A methionine on a strand of the target sat among several CDR residues of a nanobody, and that interface is our subject. The target was a Gins51 C-terminal domain-containing protein from an unclassified Candidatus Bathyarchaeota archaeon. Every structure and every shift in binding here came from computation, with nothing measured.

The target sequence: MYDELYKAWVKEKERVDLQPLPRDFYSKLAAYMKRIEEESRMLDKRTVKGRAMLKEEENAKRLIEDLARTRLEKIIHAVMEEEVISTTILSDEEASLYENLTSEIESYRSLVKKVLRGQKPEGGRRTSRKGMIVVRILKDVPAIIGADMKTYGPFKPEDVAALPQENARLLIKQGVATEIETV

The starting nanobody, numbered sequentially: DVQLVESGGGLVNPGGSLRLSCAASGRTFSEDIYGWFRQAPGKEREFVVAISPDGRTNDAVSLEGRFTISRDNAKNTVYLQINSLRPEDTAVYYCASGLMIIIGDDEEWSGEMYWGQGTLVTVSS

At the outset, the binder's Ile33, Ser52, Arg56 and Asn58 surrounded that methionine, Met149. CDR3 paired its backbone with the target's Ala143 and Ile145, and also reached a helical patch around Leu170, Leu171 and Gln174. Each variant was compared with the best design so far, which I'll call the reference.

## Variant 1: position 109

Swapping in p.Trp109Leu was predicted to strengthen binding. This CDR3 tryptophan had rested on the target's Val141, Pro142, Leu171 and Val176; leucine settled against Leu171 and Gln174. Meanwhile, the binder's Met100 reached Leu171, its Asp106 reached Pro142, and its Glu108 formed a salt bridge with Lys139. Perhaps the smaller side chain let the loop seat better. This became the reference.

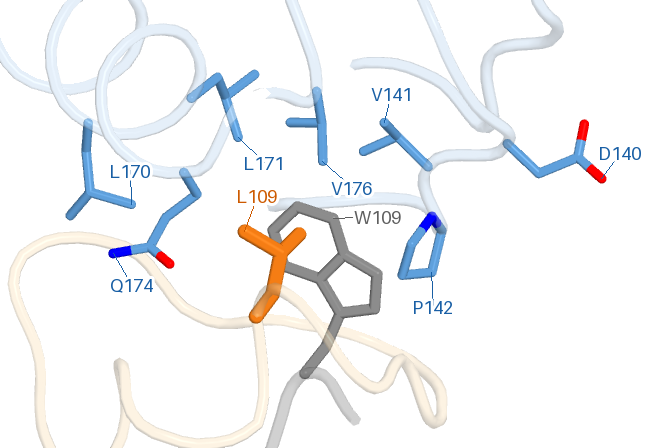
Here is p.Trp109Leu near the target's Pro142, Leu171 and Gln174, with the old side chain gray, the new one orange and target residues blue. In every panel, a dashed line is a polar contact in that particular model; the discussion ignores those that don't recur across predictions.

## Variant 2: positions 102 and 112

The variant with p.Ile102Met and p.Glu112Met, both in CDR3, was predicted to bind much like the reference. Met102 left the target's Pro142 and only grazed Ala143 and Ile144. Met112 gave up a hydrogen bond to Gln174 but reached Leu171, which the binder's Leu109 released. Gains and losses may have cancelled, and neither change was kept.

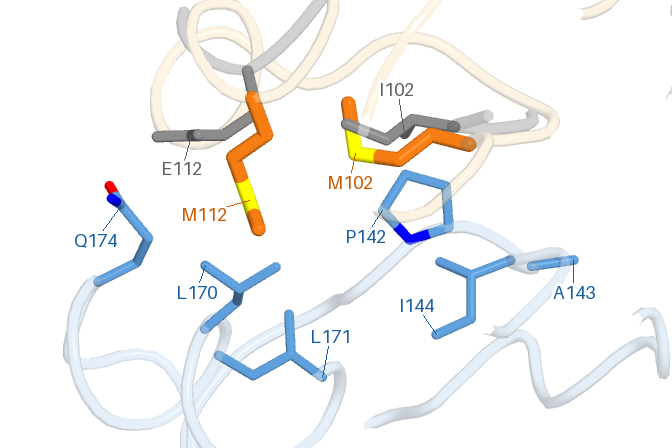
This shows p.Ile102Met and p.Glu112Met with the target's Pro142, Leu171 and Gln174.

## Variant 3: position 52

For p.Ser52Met, the prediction was a large decrease in binding. The small CDR2 serine had lain against the target's Met149, and the variant could not be placed reliably. There was probably too little room for a long side chain. Serine stayed.

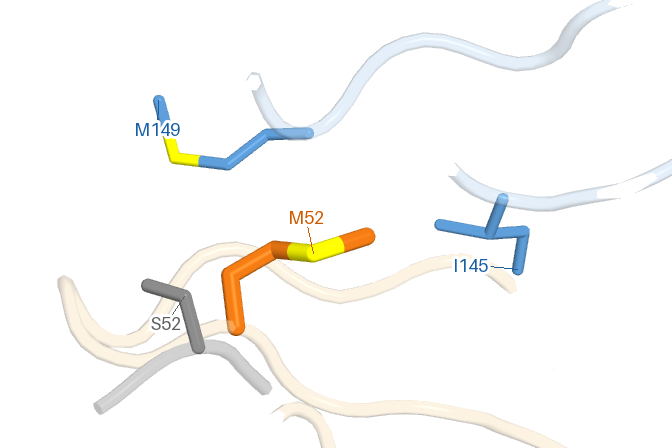
Here p.Ser52Met appears with the target's Ile145 and Met149.

## Variant 4: position 56

With p.Arg56Lys in place, the modelled complex held about as well as the reference. In CDR2, arginine had hydrogen-bonded to the backbone of the target's Ala147 and Asp148. Lysine retained the positive charge but touched only Met149, suggesting those bonds were dispensable. Arginine nevertheless remained.

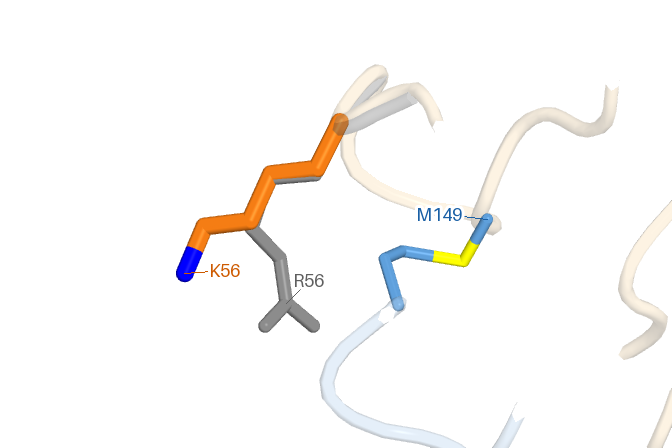
This is p.Arg56Lys by the target's Met149, with the old binder overlaid on the new pose.

## Variant 5: position 99

The complex bearing p.Leu99Phe was predicted to be looser. Both CDR3 residues made a backbone hydrogen bond to the target's Asn167 and leaned on Leu170, so the contacts did not explain the loss. The change was dropped.

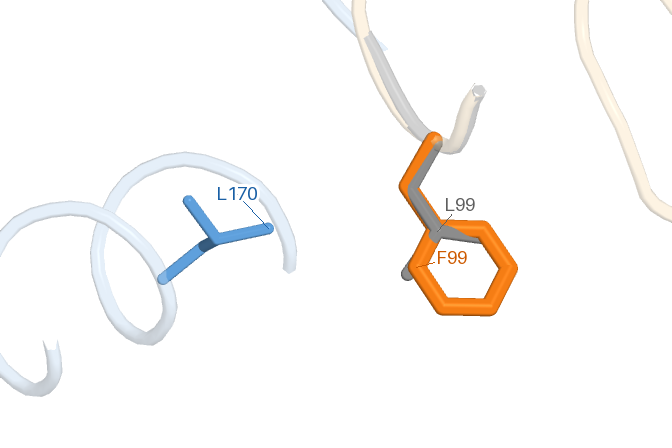
We see p.Leu99Phe beside the target's Leu170, with the old binder overlaid on the new pose.

## Variant 6: position 103

Swapping in p.Ile103Tyr left a far weaker predicted binder. Tyrosine preserved CDR3's backbone pairing with the target's Ala143 but lost the side-chain contact with Ile145. An aromatic ring presumably fitted poorly where a compact aliphatic group had nestled. The reference stood.

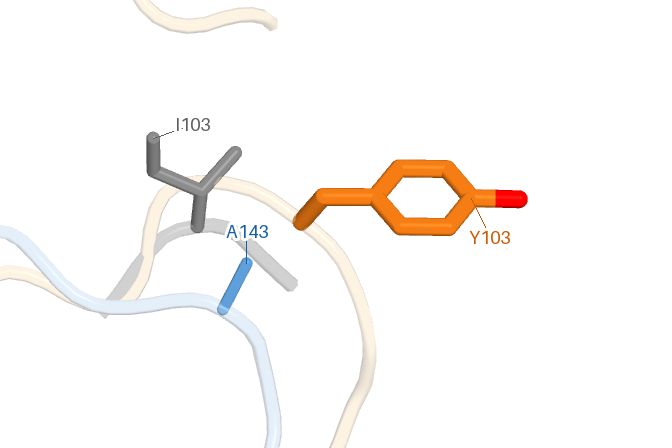
Here is p.Ile103Tyr at the target's Ala143, with the old binder overlaid on the new pose.

## Variant 7: positions 105 and 109

The variant with p.Asp105Gln and p.Leu109Met, both in CDR3, was level with the reference in predicted binding. Position 105 lost its faint touch on the target's Pro142, while Met109 moved there from Leu171 and Gln174. The binder's Glu108 lost its salt bridge, but its Gly104 gained a backbone bond to Ala143, possibly compensating. Neither change was retained.

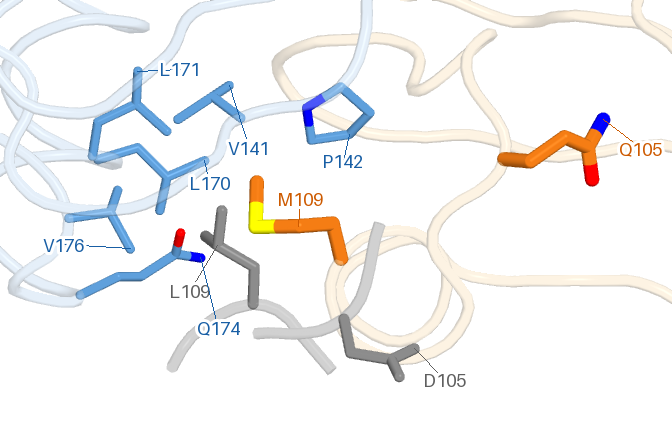
This shows p.Asp105Gln and p.Leu109Met with the target's Pro142, Leu171 and Gln174.

## Variant 8: position 101

For p.Ile101Leu, computed binding was essentially unchanged. Like isoleucine, leucine in this CDR3 position paired its backbone with the target's Ile145 and lay against it. Either branching pattern apparently suited that hydrophobic neighbour, and isoleucine stayed.

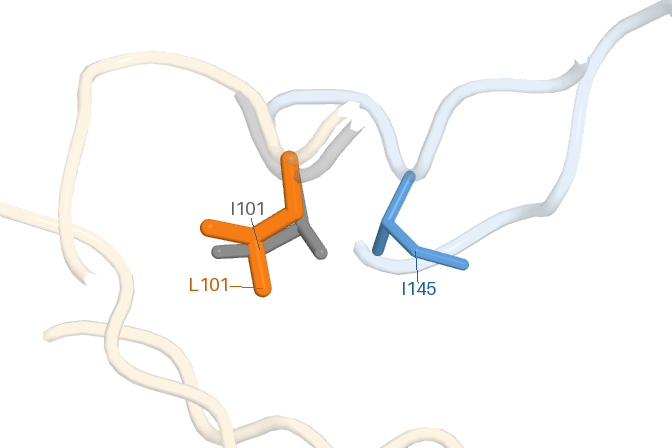
Here p.Ile101Leu sits beside the target's Ile145.

## Variant 9: position 52

With p.Ser52Arg in place, the target was engaged far worse in the prediction. Arginine kept the contact with the target's Met149 and added a hydrogen bond to the Ala147 backbone. However, the binder's Arg56 lost both Met149 and its bond to Asp148. As with methionine, crowding seemed likely, and the change was discarded.

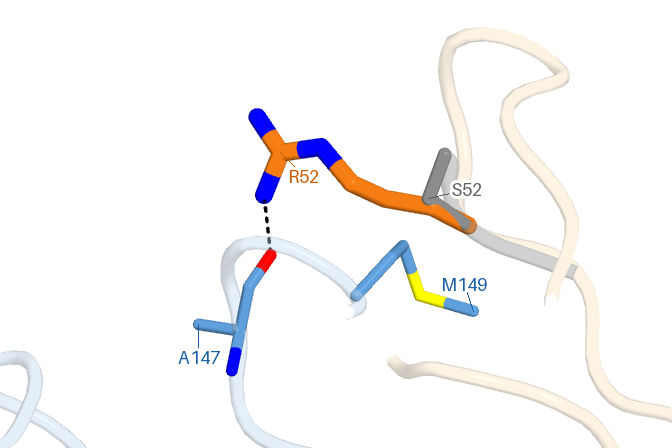
This is p.Ser52Arg with the target's Ala147 and Met149, the old binder overlaid on the new pose.

## Variant 10: positions 103 and 109

The complex bearing p.Ile103Pro and p.Leu109Thr was predicted to be much looser, and no dependable pose emerged. Proline lacks an amide hydrogen, so it could have disrupted pairing with the target's Ala143. Threonine also offered Leu171 less hydrophobic surface. Their effects could not be separated, and both were dropped.

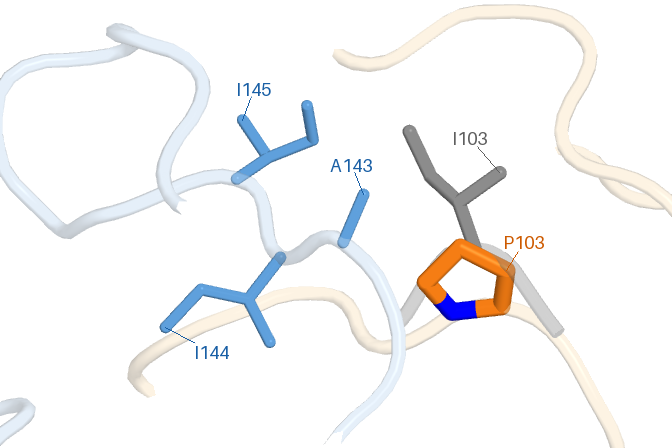
We see p.Ile103Pro with the target's Ala143, Ile144 and Ile145.

## Variant 11: positions 57 and 101

Swapping in p.Thr57Asp and p.Ile101Asn sharply weakened predicted binding, leaving the pose uncertain. Thr57 in CDR2 had only brushed the target's Met149, whereas Ile101 had lain against Ile145. A polar amide facing that isoleucine was a plausible cause, although the new negative charge might also have mattered. The reference held.

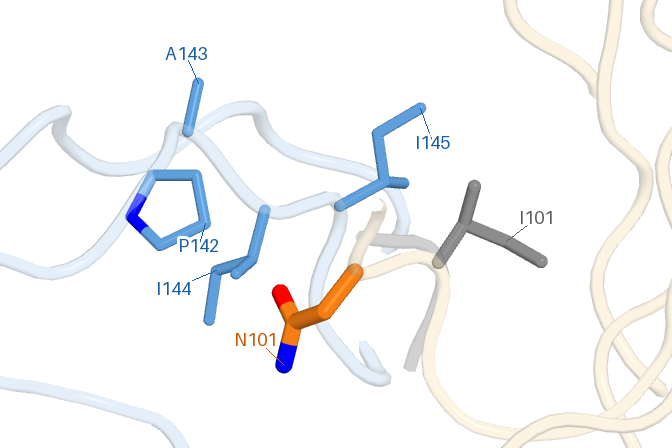
Here is p.Ile101Asn near the target's Ile144 and Ile145, with the variant overlaid on the earlier pose.

## Variant 12: position 102

The p.Ile102Gly variant was a much weaker predicted binder, without a trustworthy pose. Isoleucine had covered the target's Pro142, though the earlier methionine variant had managed without that contact. Glycine may therefore have hurt by making the backbone too flexible between the paired residues 101 and 103. Isoleucine remained.

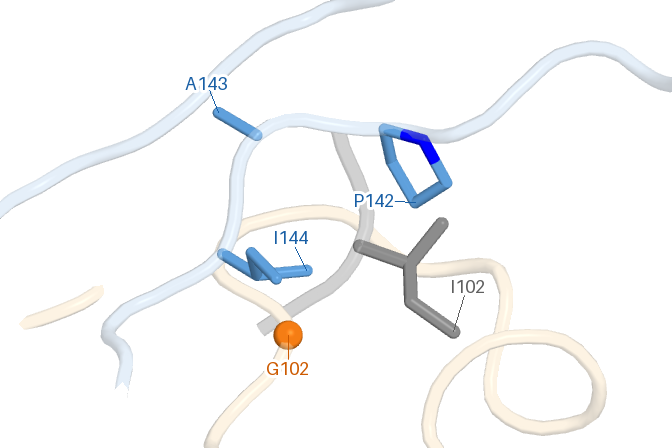
This shows p.Ile102Gly with the target's Pro142, Ala143 and Ile144.

## Variant 13: positions 99 and 103

For p.Leu99Lys with p.Ile103Leu, the prediction was an increase in binding. Lys99 kept the backbone bond to the target's Asn167 and the contact with Leu170. Leu103 likewise preserved the interactions with Ala143 and Ile145, while the binder's Glu112 left Leu170. These contacts offered no explanation, and neither change could be credited alone. Both entered the reference.

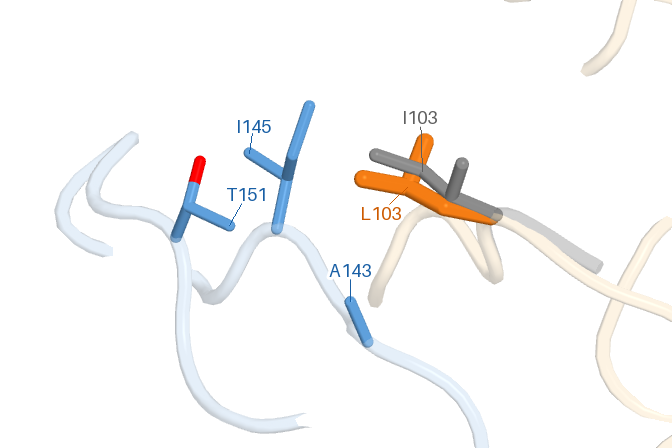
Here p.Ile103Leu appears with the target's Ala143, Ile145 and Thr151.

## Variant 14: positions 56, 58 and 112

With p.Arg56Tyr, p.Asn58Met and p.Glu112Tyr in place, predicted binding fell. Tyr56 lost the bonds to the target's Ala147 and Asp148, while Tyr112 still hydrogen-bonded to Gln174. In CDR2, Met58 lay against Ile145 and Met149 but could not replace asparagine's bonds to Thr151 and the Met149 backbone. Since Lys56 had been tolerated, I suspect position 58, though nothing isolated it. None was kept.

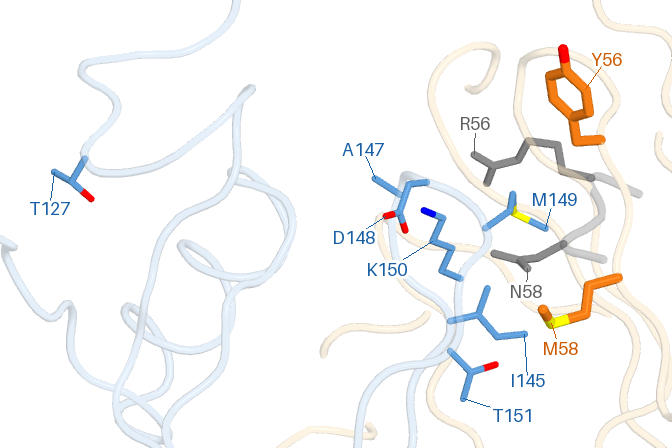
We see p.Arg56Tyr and p.Asn58Met with the target's Asp148, Met149 and Thr151.

## Variant 15: positions 52, 106 and 112

The complex bearing p.Ser52Gly, p.Asp106Ser and p.Glu112Thr was predicted to be tighter. Gly52 scarcely met the target's Met149. In CDR3, Ser106 stayed on Pro142 but surrendered a salt bridge to Lys139. Thr112 lost the hydrogen bond to Gln174, still touched it, and gained Leu170, which the binder's Lys99 left. Relieved crowding or threonine's packing might have helped, but the credit was shared. All three joined the reference.

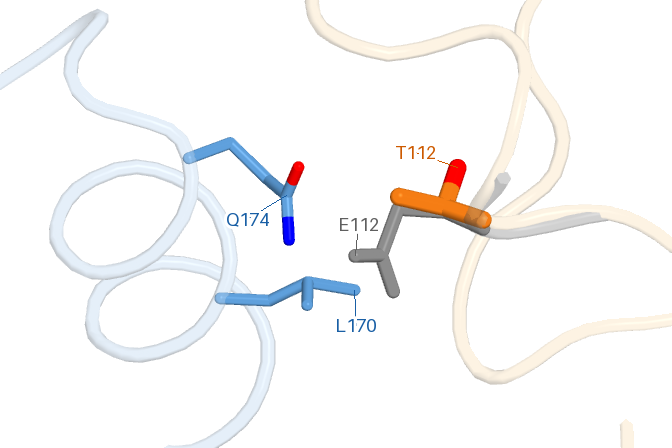
This is p.Glu112Thr with the target's Leu170 and Gln174, the old binder overlaid on the new pose.

## Variant 16: positions 57 and 109

Swapping in p.Thr57Glu and p.Leu109Glu gave a weaker predicted binder. Position 57 still only skimmed the target's Met149. Glu109 let go of Leu171 and Gln174, and the binder's Glu108 lost its salt bridge to Lys139. A carboxylate probably suited this largely hydrophobic patch poorly, although it was not tested alone. Both changes were dropped.

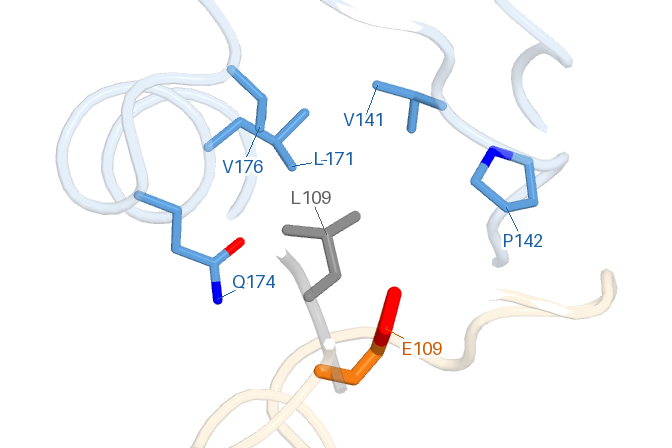
Here is p.Leu109Glu near the target's Leu171, Gln174 and Val176.

## What the predictions favored

The best design was variant 15, carrying p.Ser52Gly, p.Leu99Lys, p.Ile103Leu, p.Asp106Ser, p.Trp109Leu and p.Glu112Thr. Its modelled interface was confident, and its predicted binding far exceeded that of the starting nanobody.

Its sequence: DVQLVESGGGLVNPGGSLRLSCAASGRTFSEDIYGWFRQAPGKEREFVVAIGPDGRTNDAVSLEGRFTISRDNAKNTVYLQINSLRPEDTAVYYCASGKMIILGDSEELSGTMYWGQGTLVTVSS

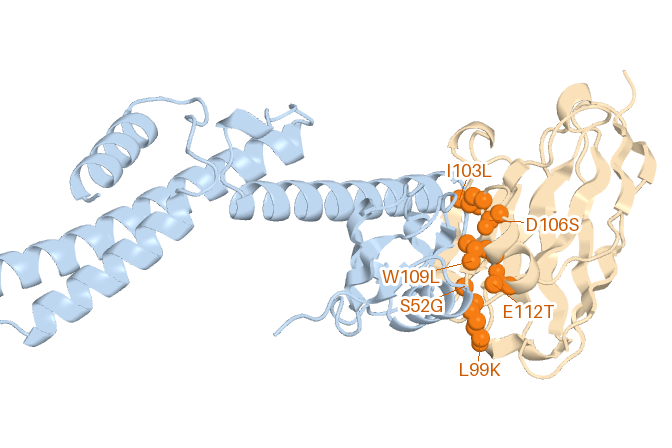
The whole final complex shows the target in pale blue, the binder in pale orange and the side chains that differ from the start as orange spheres.

So what did this target want? The predictions favored a CDR3 whose positions 101 and 103 paired backbones with the target's Ile145 and Ala143, each carrying isoleucine or leucine, with a substantial side chain at 102 between them. They disfavored tyrosine at 103, glycine at 102, and combinations placing proline or asparagine in that stretch.

Around the target's Met149, they favored serine or glycine at binder position 52, where long side chains fared badly. The best design also kept Asn58 bonded to that strand, and Ile33 and framework Phe47 against Met149 and Ile145, respectively.

At the target's helical patch, they favored leucine over tryptophan at binder position 109, supported in the final model by Met100, Thr112 and Glu108's salt bridge to Lys139. Phenylalanine at 99 was something to avoid, as was pairing glutamates at 57 and 109. Overall, the predictions favored intact backbone pairing and modestly sized side chains over added bulk.